Student: The target is the exodeoxyribonuclease 7 small subunit from Betaproteobacteria: MSPSKSIKTQTSAANTATNQPSYELSVQELEKLIGDMESGKLSLEETLIAYQRGTELIKKCQVLLEQVEQQIRIFEAE

The starting design is a 73-residue minibinder: QTLLELKEEESGLITGLARDALANPTEDSPRINAEIKRMQIARFKKFSRMLANERRKVFGRARSLGFADYAAQ

How does it sit on the target?

Tutor: Every structure and binding outcome here is computed rather than measured. The binder's first helix lies against target L44, L48 and Y51. Its second runs along the target's helices, setting binder F44 among mostly hydrophobic residues and reaching as far as target E76. The third touches target T16 and Q20.

Student: Binder K45 rests against target E38 and forms a salt bridge with it. What's the verdict on K to H at position 45?

Tutor: Unfavourable, with much weaker predicted binding. The candidate has no reliable pose, so its contacts are unknown. Histidine is shorter and mostly uncharged, so losing the salt bridge may be the cause.

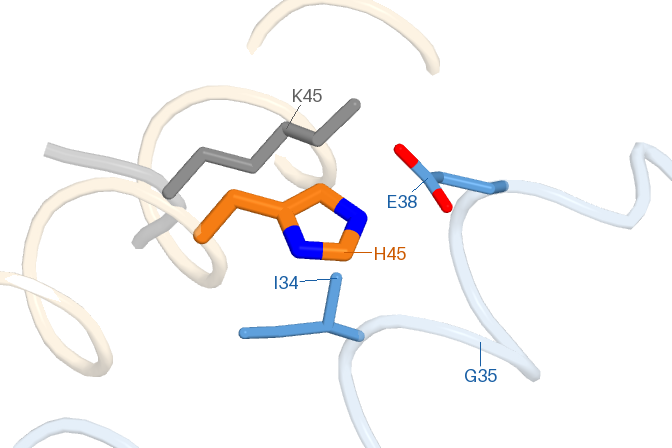
K to H at position 45, overlaid on the earlier pose near target I34, G35 and E38, with the old side chain gray, the new one orange and target residues blue. The close-ups each come from a single predicted structure, whose polar contacts are dashed; the discussion ignores those that don't recur across predictions.

Student: Is the candidate with K to Q at position 45, replacing that same partner of target E38, predicted to be the better binder?

Tutor: No, predicted far worse, and again its placement is uncertain. Glutamine can hydrogen bond but has no charge, which this design may need there. The start remains the best design so far.

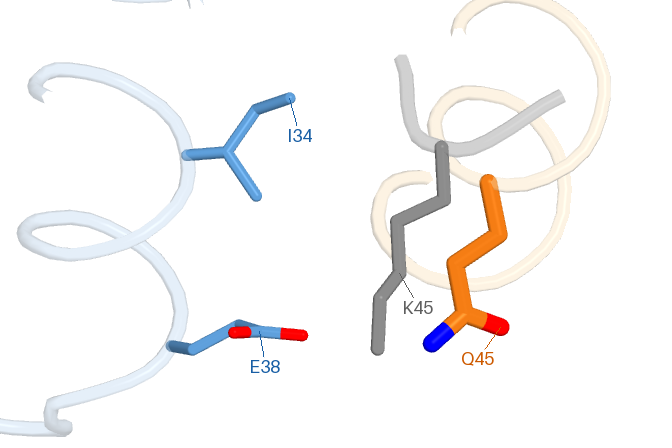
K to Q at position 45, overlaid on the earlier pose near target I34 and E38.

Student: Binder E54 touches target L65, close to the like charge of target E69. Would you expect E to H at position 54 to loosen the hold?

Tutor: No, the predicted hold is about the same. Histidine still touches target L65 and removes the pairing of negative charges, which apparently costs little. E54 stays.

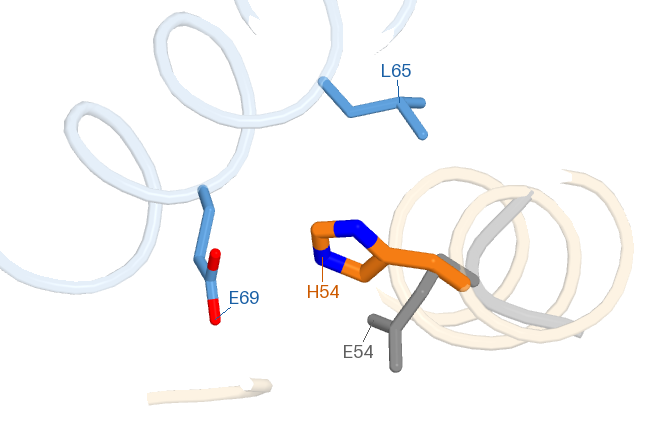
E to H at position 54, with target L65 and E69.

Student: Binder L4 only grazes target Q62. What's the verdict on L to H at position 4?

Tutor: Neutral. Predicted binding is essentially unchanged, so L4 stays. Histidine finds no lasting partner, and there is probably little to lose here.

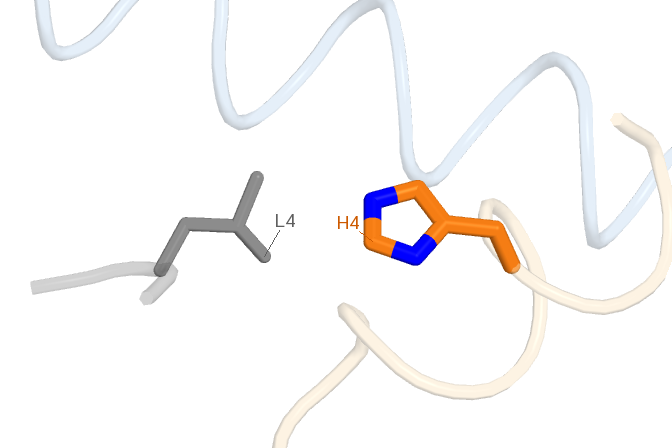
L to H at position 4, with the old binder overlaid on the new pose.

Student: Binder K7, in the first helix, has no consistent target contact. Is K to L at position 7 predicted to give the better binder?

Tutor: Yes, predicted far better, and this becomes the best design so far. Leucine settles against target T55, I58 and K59. A hydrophobic side chain likely suits the isoleucine and the nonpolar parts of its neighbours, whereas lysine brings a positive charge toward target K59.

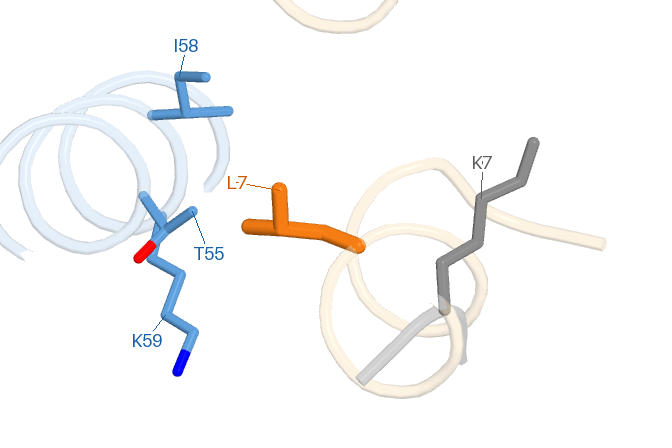
K to L at position 7, with target T55, I58 and K59.

Student: In that design, binder K45 touches target I34 and keeps its salt bridge to E38. Would you expect K to Y at position 45 to loosen the hold?

Tutor: No, the modelled hold is comparable, although tyrosine makes no stable contact. The salt bridge is thus dispensable in this candidate. Perhaps binder L7 compensates, but both the replacement and the background differ from the earlier candidates at this position, so the cause is unsettled. K45 stays.

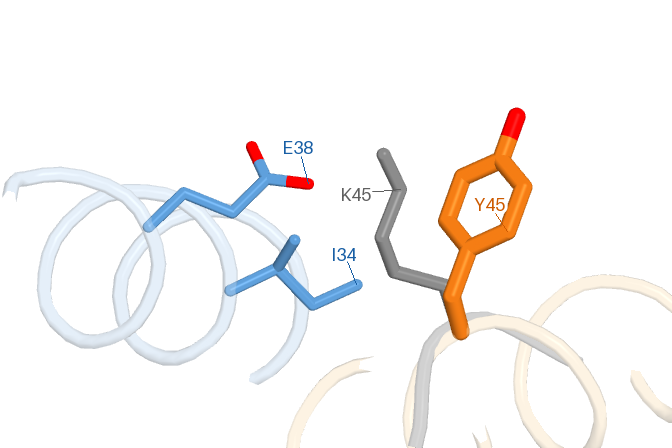
K to Y at position 45, with target I34 and E38.

Student: Binder F44 nestles among target L30, L33, I34, M37, Y51, G54 and I58. What's the verdict on F to L at position 44?

Tutor: Favourable: predicted binding improves, and the mutation is kept. Leucine retains target I34, M37, Y51 and G54 and adds T55, while giving up the others. A smaller, branched side chain may fit this hydrophobic patch more comfortably than a rigid ring, even though it reaches less of it.

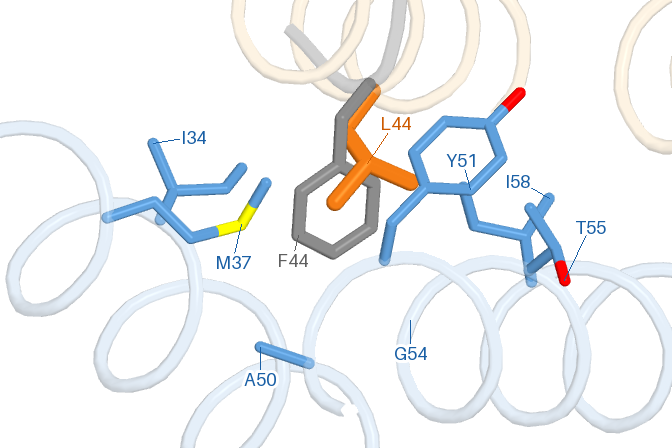
F to L at position 44, with target I34, M37, A50, Y51, G54, T55 and I58.

Student: Binder E8 forms a salt bridge with target K59. Is E to M at position 8 predicted to give the better binder?

Tutor: No, predicted comparable, so E8 stays. Methionine merely brushes target K59, which suggests that this salt bridge adds little.

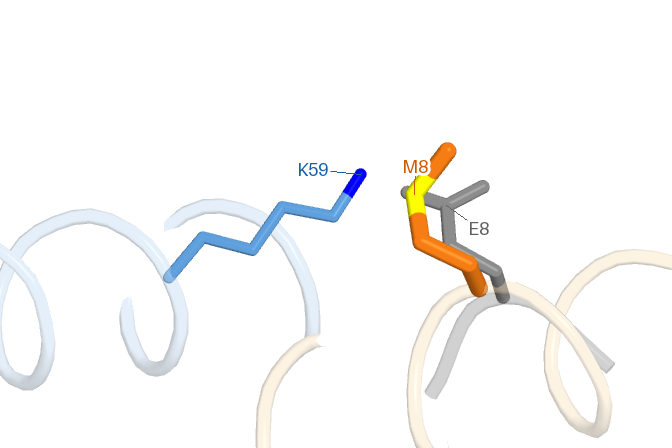
E to M at position 8, with target K59.

Student: Binder L65, late in the second helix, leans on target I72. Would you expect L to S at position 65 to loosen the hold?

Tutor: No, it tightens the predicted hold and joins the best design so far. Serine lies against target E76. Binder R61 gains a salt bridge to target E69, while binder F67 and Y70 reach target Q71 and F75, respectively. The small polar side chain may let its neighbours settle differently, so the benefit could be indirect.

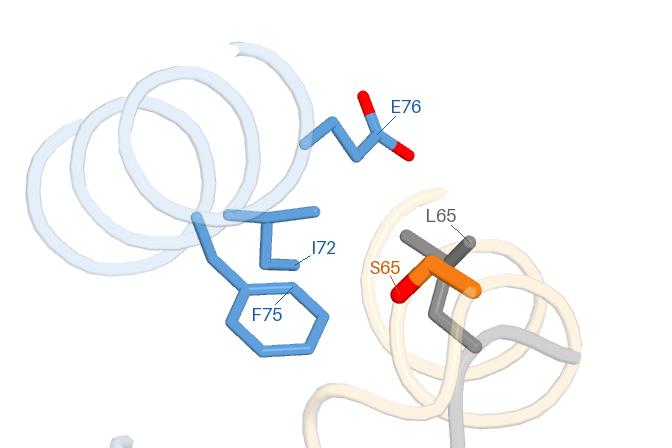
L to S at position 65, with target I72, F75 and E76.

Student: Binder F59 now rests on target T18. What's the verdict on F to M at position 59?

Tutor: Neutral. Computed binding is about the same, and F59 stays. Methionine touches the same threonine, so that contact seems not to need an aromatic ring.

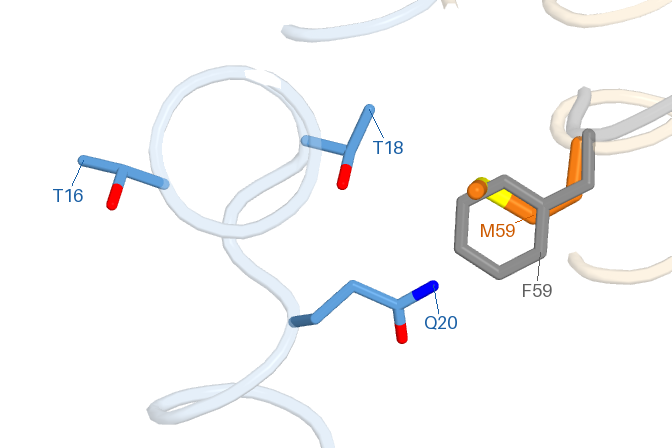
F to M at position 59, with target T16, T18 and Q20.

Student: Binder E8 now only skims target K59. Is E to F at position 8 predicted to give the better binder?

Tutor: No, predicted comparable. The ring lies against target K59, but as with methionine, trading charge for nonpolar surface seems to bring no net gain. E8 is retained.

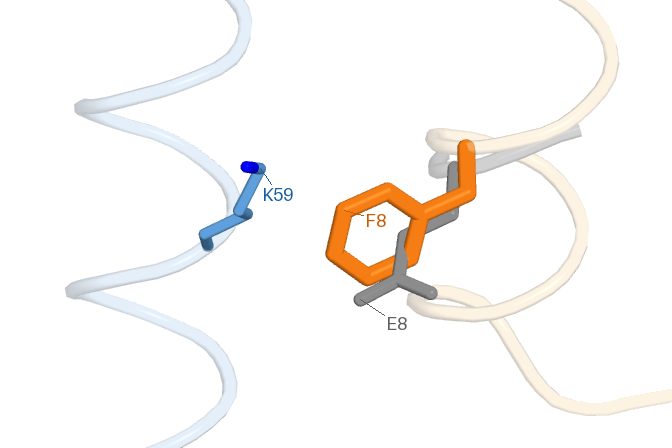
E to F at position 8, with target K59.

Student: Binder R63 has no regular partner on the target. Would you expect R to L at position 63 to loosen the hold?

Tutor: No, the predicted hold is much the same, and R63 stays. Leucine finds no partner either, and hydrophobicity presumably helps only where there is a surface to cover.

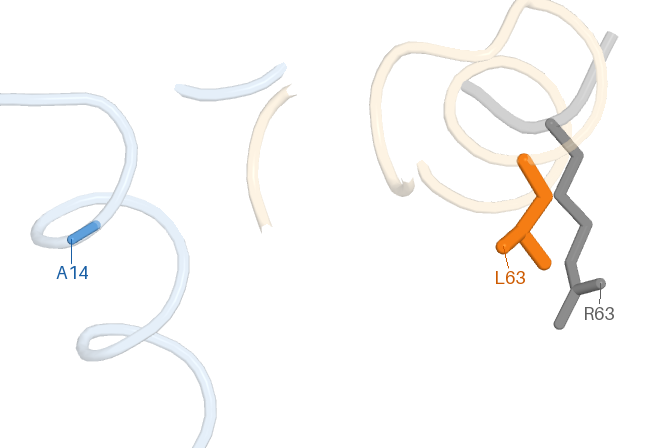
R to L at position 63, with target A14.

Student: Binder A72, in the third helix, also lacks a persistent contact. What's the verdict on A to Y at position 72?

Tutor: Neutral, with similar predicted binding. Tyrosine just grazes target Q10, probably too lightly to matter, and A72 stays.

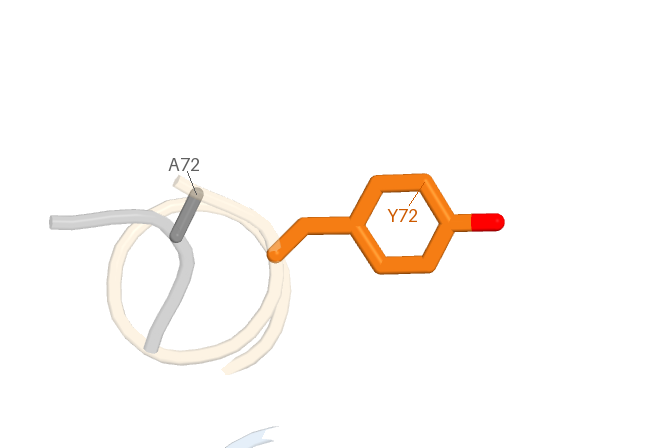
A to Y at position 72, with the old binder overlaid on the new pose.

Student: Its neighbour, binder A71, has no settled contact either. Is A to G at position 71 predicted to give the better binder?

Tutor: No, predicted comparable, so A71 stays. Glycine gains no contact, and binder Y70 loses touch with target F75. Glycine tends to destabilise helices, but any such effect appears minor here.

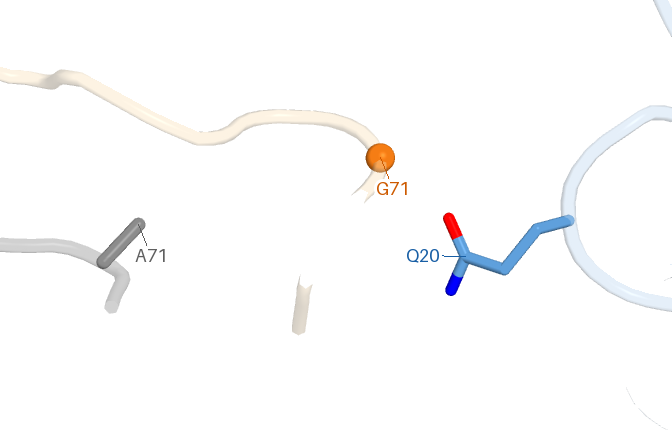
A to G at position 71 near target Q20, with the old binder overlaid on the new pose.

Student: Binder A68 likewise makes no lasting contact. Would you expect A to L at position 68 to loosen the hold?

Tutor: No, the modelled hold is essentially unchanged. Leucine lightly meets target A14, likely burying little surface, and contacts shift elsewhere without a net benefit. A68 stays.

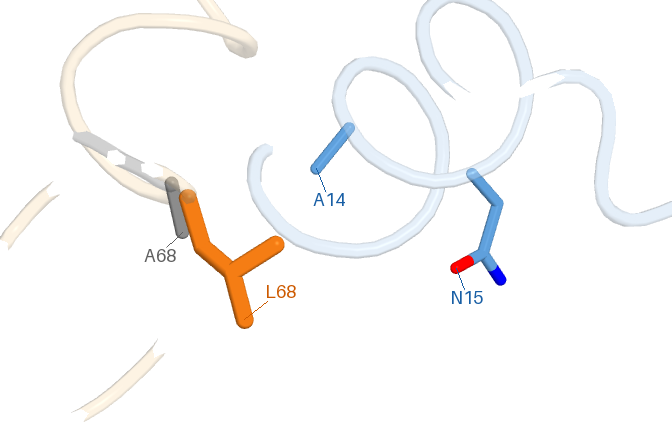
A to L at position 68, with target A14 and N15.

Student: Binder R43 makes only glancing contact with target Y51. What's the verdict on R to S at position 43?

Tutor: Favourable: predicted binding improves, and the mutation is kept. Serine sits against target Y51 and hydrogen bonds to it. Binder S11 also gains packing against that tyrosine, and binder Q40 a hydrogen bond to target T47. A short hydroxyl side chain plausibly supplies a polar partner while leaving its neighbours room.

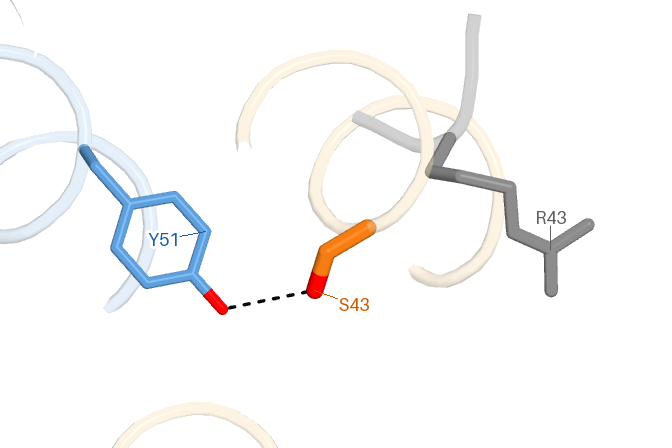
R to S at position 43, with target Y51.

Student: Which design is best overall?

Tutor: The one combining K to L at position 7, F to L at position 44, L to S at position 65 and R to S at position 43. It is predicted to bind far better than the start, with a confidently modelled interface: QTLLELLEEESGLITGLARDALANPTEDSPRINAEIKRMQIASLKKFSRMLANERRKVFGRARSSGFADYAAQ

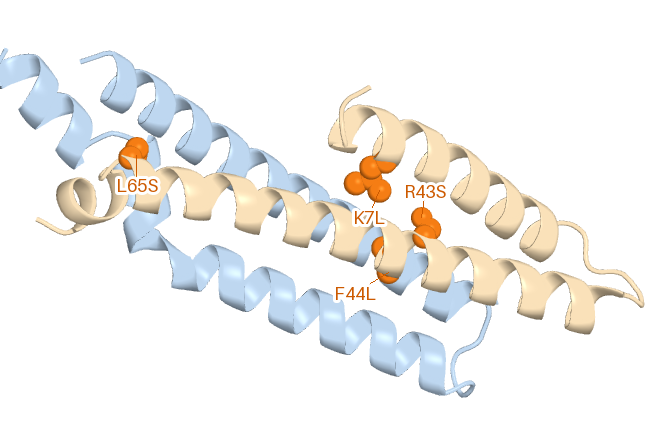
The whole final complex, with the target pale blue, the binder pale orange and side chains that differ from the start as orange spheres.

Student: So what does this target want from a binder?

Tutor: The predictions favour well-fitted hydrophobic side chains at the centre: leucine at binder position 7 against target T55, I58 and K59, and leucine over phenylalanine at position 44, against target I34, M37 and Y51. They favour small, polar serine at binder positions 43 and 65, beside target Y51 and E76 respectively.

Around these, binder L22 and I36 cover target L44, binder Q40 hydrogen bonds to target T47, and binder F67 and Y70 meet target F75, though no mutation tests those positions.

Lysine is the cautious choice at binder position 45, facing target E38: tyrosine is tolerated in a design carrying L7, but histidine and glutamine sharply weaken the start's predicted binding. Beyond that, the predictions favour avoiding long, positively charged side chains at binder positions 7 and 43, and offer no reward for hydrophobic replacements at positions 8, 63, 68 or 72.